Side-chain changes in a minibinder against gamma-tubulin complex component 3

The target is gamma-tubulin complex component 3 from Heterotremata, possibly a single domain of it: MRQYLMLFNALWKDKRMEMILSDIWKEQAATSKLCRELPELGVVLHGVQLLTQEMVHLVHQMEYYMTFEVLECAWHDLMNLLKTAQSLDDVIAAHNHFLKRIVAGALLDAESKEVRTHLRTFYNLIQNLRALQERLSHTVSAEVNARKNALLEIKVRIIFFFLLLHY

The starting binder is: PSPELRRVERQIRRVGTPGSTAEDRAQLQNAATQFAEDNPDESEDLLELLRAELERIEGDPAKRKGAEQLMDIIIDVEEIRAENAN

This is the structural model for those sequences.
Amino acid sequence: MRQYLMLFNALWKDKRMEMILSDIWKEQAATSKLCRELPELGVVLHGVQLLTQEMVHLVHQMEYYMTFEVLECAWHDLMNLLKTAQSLDDVIAAHNHFLKRIVAGALLDAESKEVRTHLRTFYNLIQNLRALQERLSHTVSAEVNARKNALLEIKVRIIFFFLLLHY
Amino acid sequence: PSPELRRVERQIRRVGTPGSTAEDRAQLQNAATQFAEDNPDESEDLLELLRAELERIEGDPAKRKGAEQLMDIIIDVEEIRAENAN
């Protein structure tokens, strides 16, 4: 049924965004260890971490809303209607009511178009955050490696200088 | 096909490579959803390009992130097209 496909796609997108944010958080943890040597980049990473935490909170609140405020409430109404059903027509009507309630509660109806557009914008921002975090992580890694290579070169030159003095 | 659709097609192909970056994938997400909103008449052509590229690359572990991105975009474009049909 089309309504079940609409619901599945909405739930899948929410889970997908949770997975992306989890990957971002893991990348942030790895990059944070490198930023101990780079305080100014550490400040930038901290700002991105705070934004990530806000997005994770919002995605989790949406998941909670979908599971408990939409699905469980609609299920309870369906079960109550089925308890009093006298005919096949009563069962069909109860099921159609259940679908209508899920579609409205999950913001999948025509009246919710503007809210869905804002939700798509939010999901696009999560994708942009992943790109930003990847760029930041590459920048941090490149700077740390450049500093390590420069320090190694200096250490080698110091050792060579001492060898020349003693030989 | 319009110049706008050709630009998005190039971005689709880039995301379909194993070397695509998160920026490439985010750029495609933004461009494809905007295109579908702005160009309802060509949104079916966009879906065909997205599905063709997904079919071409699915099953290749080196292209998994691109395939996941294409599936995400297809869901969003289908939603936009359904809203515009109403």

All structures and effects described here were computed, not measured, and real binding may differ.

The first mutant was Q29R, in the binder's second helix, where the glutamine hydrogen-bonded to target N124. It was predicted to bind worse than the starting design. The arginine could not be placed with confidence, so any reason is tentative, but a long, positive side chain may be a poor match for a target face already rich in arginines.

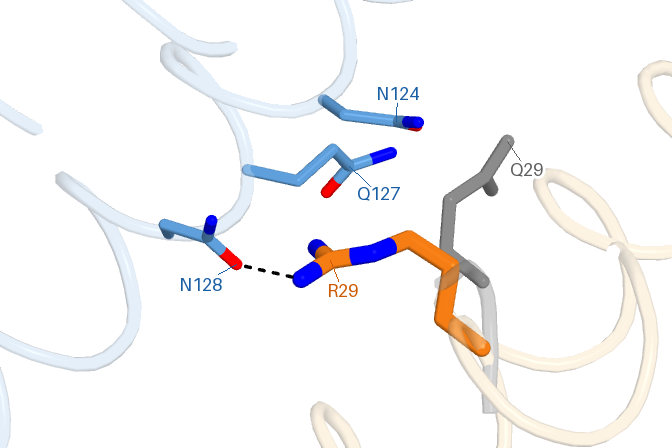
Q29R near target N124, Q127 and N128, with the old side chain in gray, the new one in orange and target residues in blue. The close-ups each come from a single predicted structure, whose polar contacts are dashed; only those that persist from model to model count as bonds in the text.

D76N and E83D came next, both in the binder's fourth helix. D76 formed a salt bridge with target K13 and lay against R120, while E83 rested on target K113 and paired with R116 and R120. Predicted binding was essentially unchanged, so the starting design remained the current lead. N76 held K13 through a hydrogen bond, and D83 kept the glutamate's partners, suggesting that a shorter acid could still reach them.

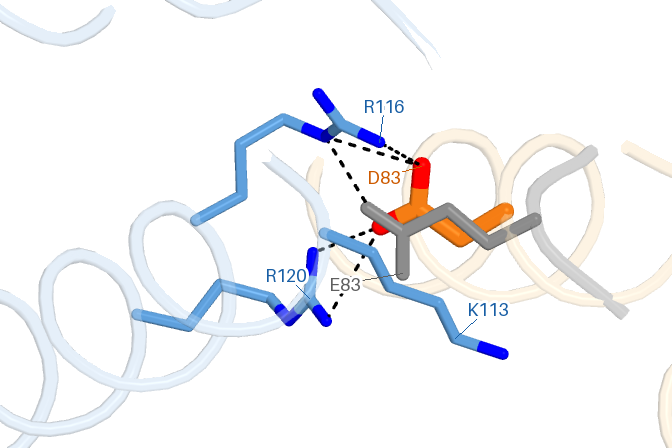
E83D with target K113, R116 and R120.

E83D was then combined with A82E, where the alanine had no lasting contact with the target. This mutant was predicted to bind better and became the current lead. E82 formed a salt bridge with target R2, and D83 added a backbone hydrogen bond to K113 while keeping its charge pairs. Reaching another positive residue is a plausible source of the gain, although A82E was never tried alone.

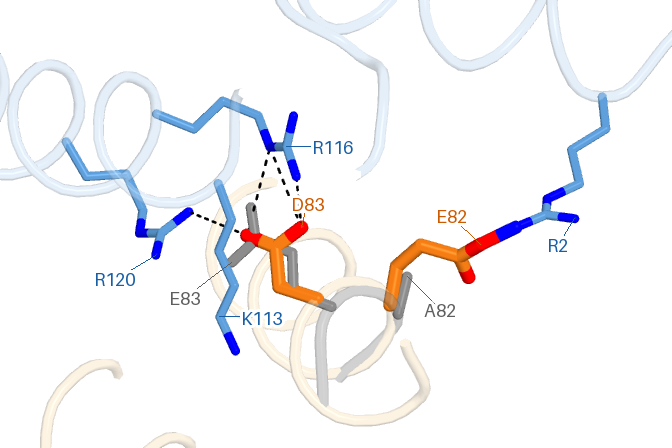
A82E and E83D with target R2, K113, R116 and R120.

T21V changed a binder loop residue that only grazed target E134. The predicted effect was neutral, and the change was not kept. Valine grazed E134 in the same way, so the threonine's hydroxyl probably contributed little at this edge of the interface.

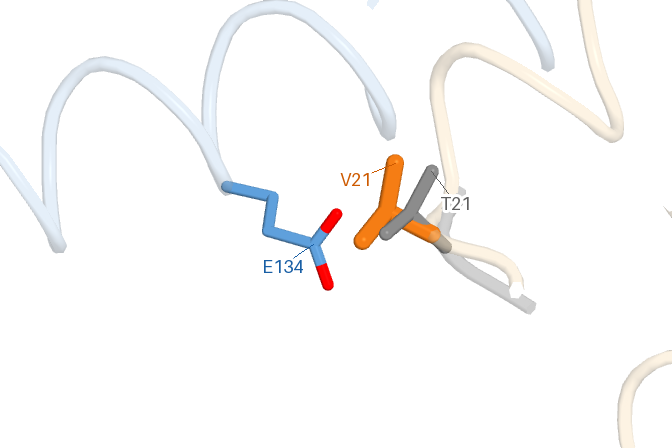
T21V beside target E134.

The next mutant carried E68H and N84T in the fourth helix. E68 lay against target R16 and formed a salt bridge with it, whereas N84 only brushed target K113. It performed about as well as the current lead in silico and was set aside. H68 still touched R16 without the salt bridge, and T84 stayed peripheral, which hinted that position 68 did not need a negative charge.

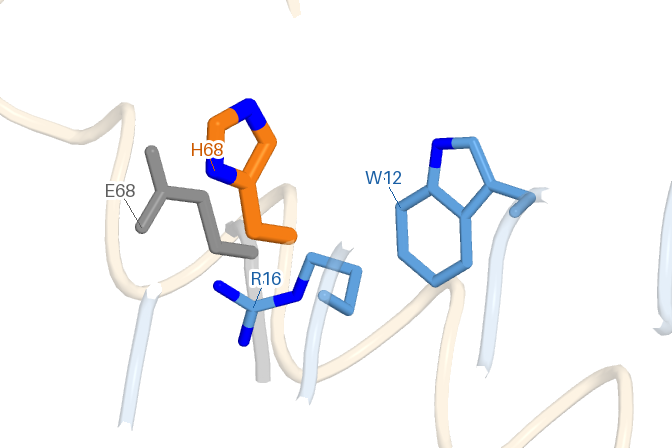
E68H with target W12 and R16.

T33Y and E79L changed one residue in each contacting helix. T33 had marginal contact with target N124, and E79 lay along target R116 and paired with R120. Predicted binding was reduced. Y33 merely skimmed target T117, R120 and T121, and L79 skimmed N9 and R120. New salt bridges appeared elsewhere, from binder R25 to target E134 and binder D72 to target R130, but apparently did not make up for losses such as the charge pair at 79.

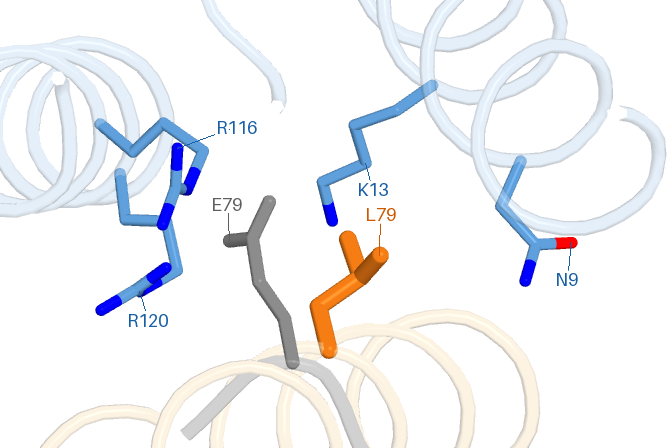
E79L with target N9, K13, R116 and R120.

I75D and I80L replaced two isoleucines in the fourth helix, the first nestled against target N9 and W12 and the second against R120. The pair was expected to reduce affinity. L80 kept the R120 contact, but D75 found no stable partner, and binder M71 and D72 also lost touch with W12. Stripping nonpolar cover from the tryptophan seems the likelier cause, though the two changes were not separated.

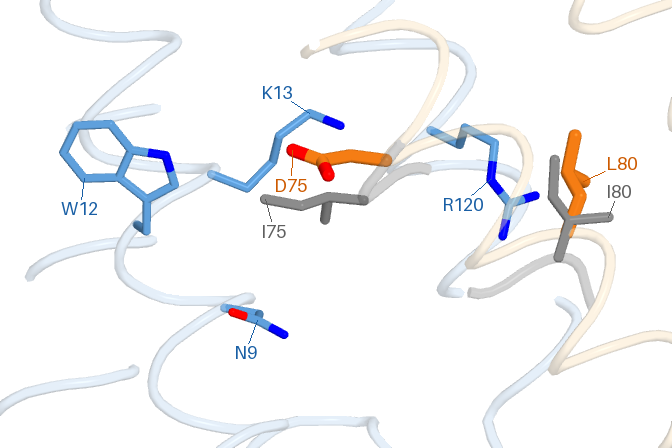
I75D and I80L with target N9, W12, K13 and R120.

E79L was then made alone, again removing the glutamate that touched target R116 and paired with R120. It underperformed the current lead in silico. Leucine made only glancing contact with target M6, N9 and R120, while binder D76 stopped leaning on R120 and binder D83 lost its backbone hydrogen bond to K113. This change was enough to hurt by itself, probably because the cluster of positive target side chains favors an acid here.

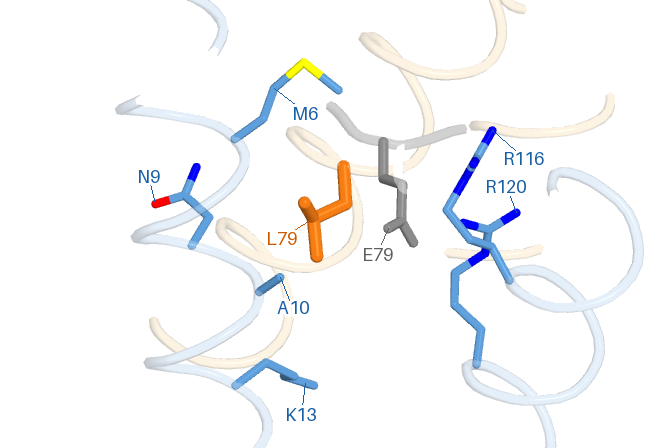
E79L with target M6, N9, A10, K13, R116 and R120.

E68L and M71L put leucines in place of the glutamate paired with target R16 and the methionine resting on target W12. Predicted binding stayed about level, and neither was kept at this point. L68 lay against R16 and L71 against W12. As with histidine, the salt bridge at 68 seemed dispensable, perhaps because arginine's long stem also offers a surface for nonpolar contact.

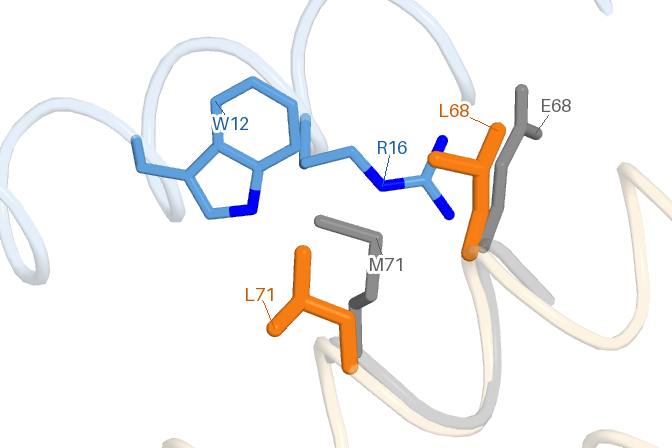
E68L and M71L with target W12 and R16.

I75E changed only the isoleucine that sat against target N9 and W12. The predicted effect was negative. E75 gave up those contacts for a salt bridge with target R16, and binder E68 lost its own hold on that arginine. The new acid seems to have taken over an existing partner at the cost of nonpolar packing, so negative charge was not useful everywhere along this helix.

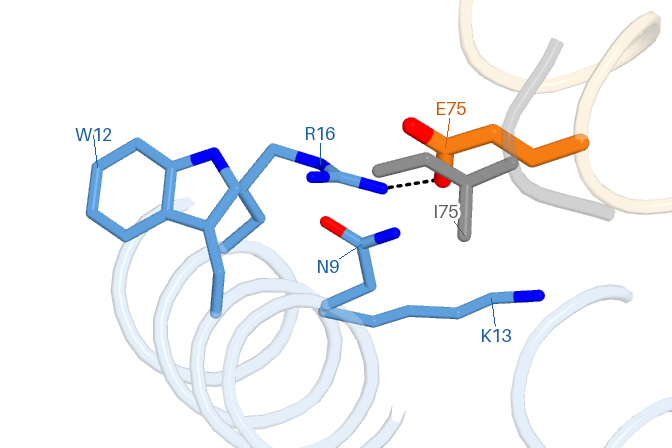
I75E with target N9, W12, K13 and R16.

R25Y and E37W introduced aromatic rings into the second helix. R25 sat close to target R130, a like charge, and E37 lightly touched target R120. The mutant was predicted to bind worse. Y25 made no consistent contact, and W37 only brushed target K113. Any relief from repulsion was apparently not enough, since neither ring found a surface to settle on and an acid near R120 was gone.

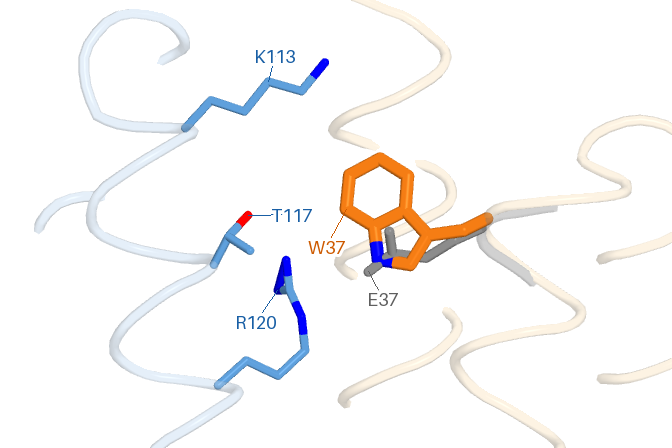
E37W with target K113, T117 and R120.

Q69A and I75V shortened two side chains in the fourth helix. Q69 hydrogen-bonded to target R130, and I75 contacted target N9 and W12. Together they were expected to reduce affinity. A69 no longer engaged the target, and V75 kept W12 but lost N9. Either loss could be responsible, and the result fits a need for a nonpolar side chain of sufficient length at 75.

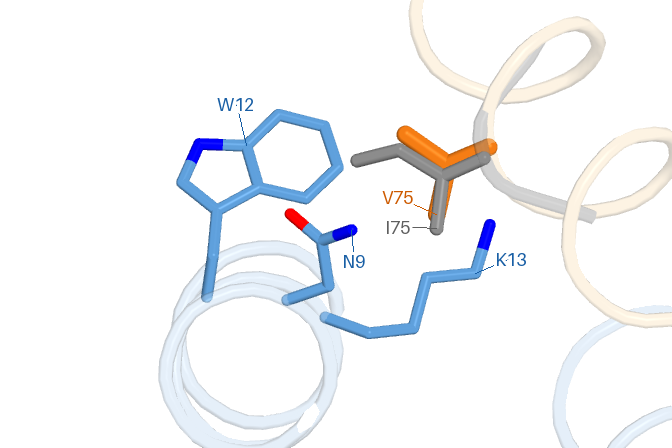
I75V with target N9, W12 and K13.

E68L returned alongside M71R, again replacing the partners of target R16 and W12, respectively. This mutant outperformed the current lead in silico and took its place. L68 lay against R16, while R71 hardly reached W12. Binder R25 was no longer close to target R130, but binder Q69 also lost its hydrogen bond to that residue. Comparison with the double leucine mutant points to the arginine at 71 as the difference, yet the contacts do not explain why it helped.

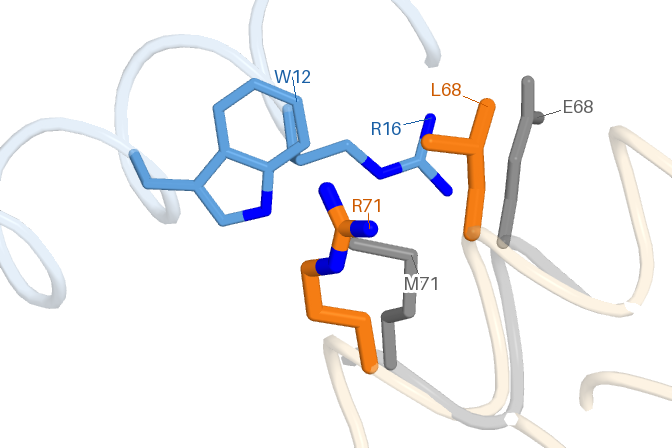
E68L and M71R with target W12 and R16.

Q29Y followed, at a glutamine that in the current lead hydrogen-bonded to target N124 and Q127 and also rested on Q127. Predicted binding was improved, and the tyrosine was carried forward. Its ring lay across target Y123, N124 and Q127. Binder A26 now sat against target Q127 and N128, and binder D72 hydrogen-bonded to Y123, although binder N30 lost its bond to N128. The broad ring probably fitted this uncharged patch more closely than glutamine had, and without the charge of the arginine tried earlier.

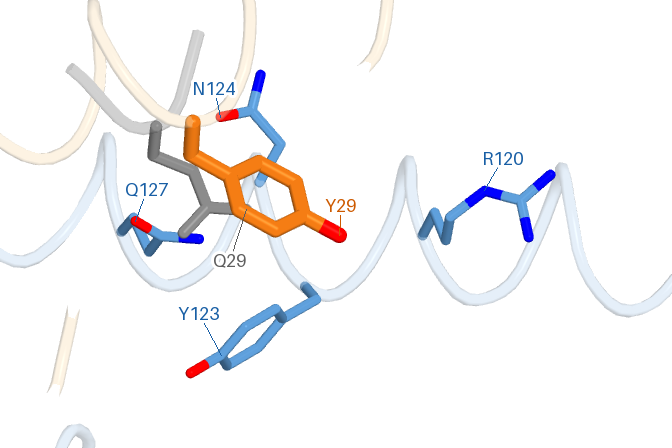
Q29Y with target R120, Y123, N124 and Q127.

Y29N and L68W then replaced the tyrosine spanning target Y123, N124 and Q127 and the leucine on target R16. There was no clear change in predicted binding, so the current lead stayed. N29 hydrogen-bonded to N124, and the contacts gained by binder A26 and D72 disappeared, but binder N30 regained its bond to N128. W68 covered both R16 and target M19. The larger residue at 68 may have offset a loss at 29, or both changes may have been close to neutral.

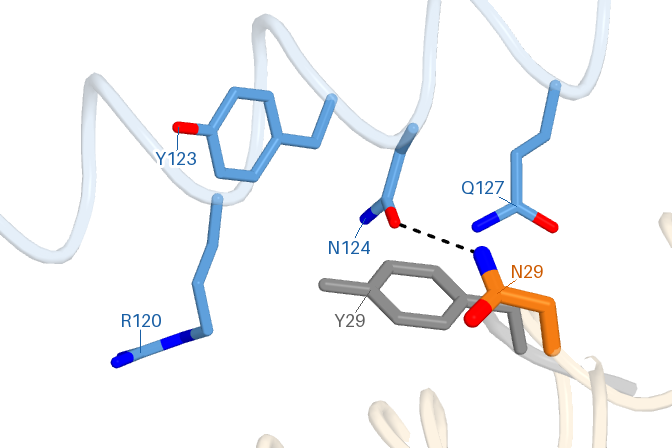
Y29N with target R120, Y123, N124 and Q127.

E23I and A26S were made near the start of the second helix. E23 formed a salt bridge with target R135, and A26 fitted against target Q127 and N128. This mutant was predicted to bind far worse. I23 made only faint contact with target A131, E134 and R135, and S26 hydrogen-bonded to N128 in place of the alanine's packing. Losing the charge pair and putting a hydroxyl into a close contact could each have been costly, and their shares cannot be told apart.

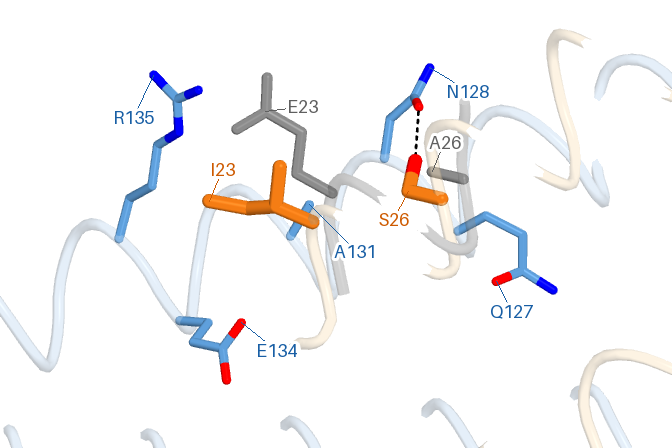
E23I and A26S with target Q127, N128, A131, E134 and R135.

The best design overall carried Q29Y, E68L, M71R, A82E and E83D. It was predicted to bind far better than the starting design, with a confidently modelled interface, and its sequence is: PSPELRRVERQIRRVGTPGSTAEDRAQLYNAATQFAEDNPDESEDLLELLRAELERIEGDPAKRKGALQLRDIIIDVEEIREDNAN

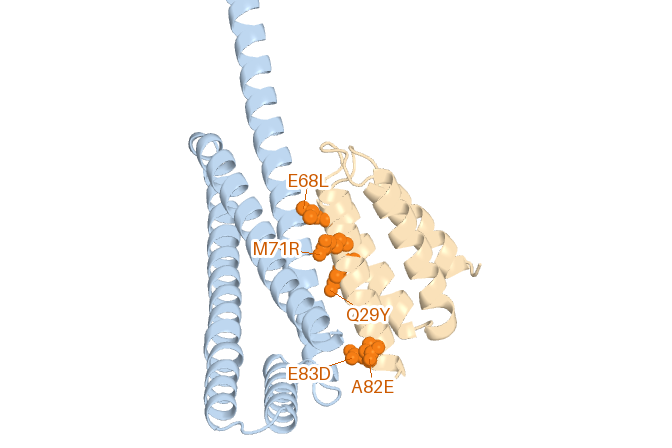
The final complex, with the target in pale blue, the binder in pale orange and the side chains that differ from the start as orange spheres.

The predictions favor a binder that meets this target's positive face with well-placed acids. In the fourth helix, D72 paired with target R16, D76 with K13, E79 with R120, E82 with R2, and D83 with R116 and R120. The second helix added E23 against target R135 and E37 against R120. The evidence is clearest for the acid at 79, while asparagine was tolerated at 76 in a double mutant.

Between these charges, the predictions favor close, uncharged contacts: isoleucine at binder position 75 near target N9 and W12, a nonpolar residue at 80 against R120, and tyrosine at 29 over Y123, N124 and Q127. Binder A22 and A26 sat snugly on the target helix and are probably best kept small. Position 68 accepted varied side chains against target R16, and arginine was favored at 71 alongside L68, for no evident reason.

The changes to avoid, by the same predictions, are arginine at 29, an acid at 75 and leucine at 79. E23I with A26S, Q69A with I75V, and aromatic rings at 25 and 37 were also disfavored, though only as pairs.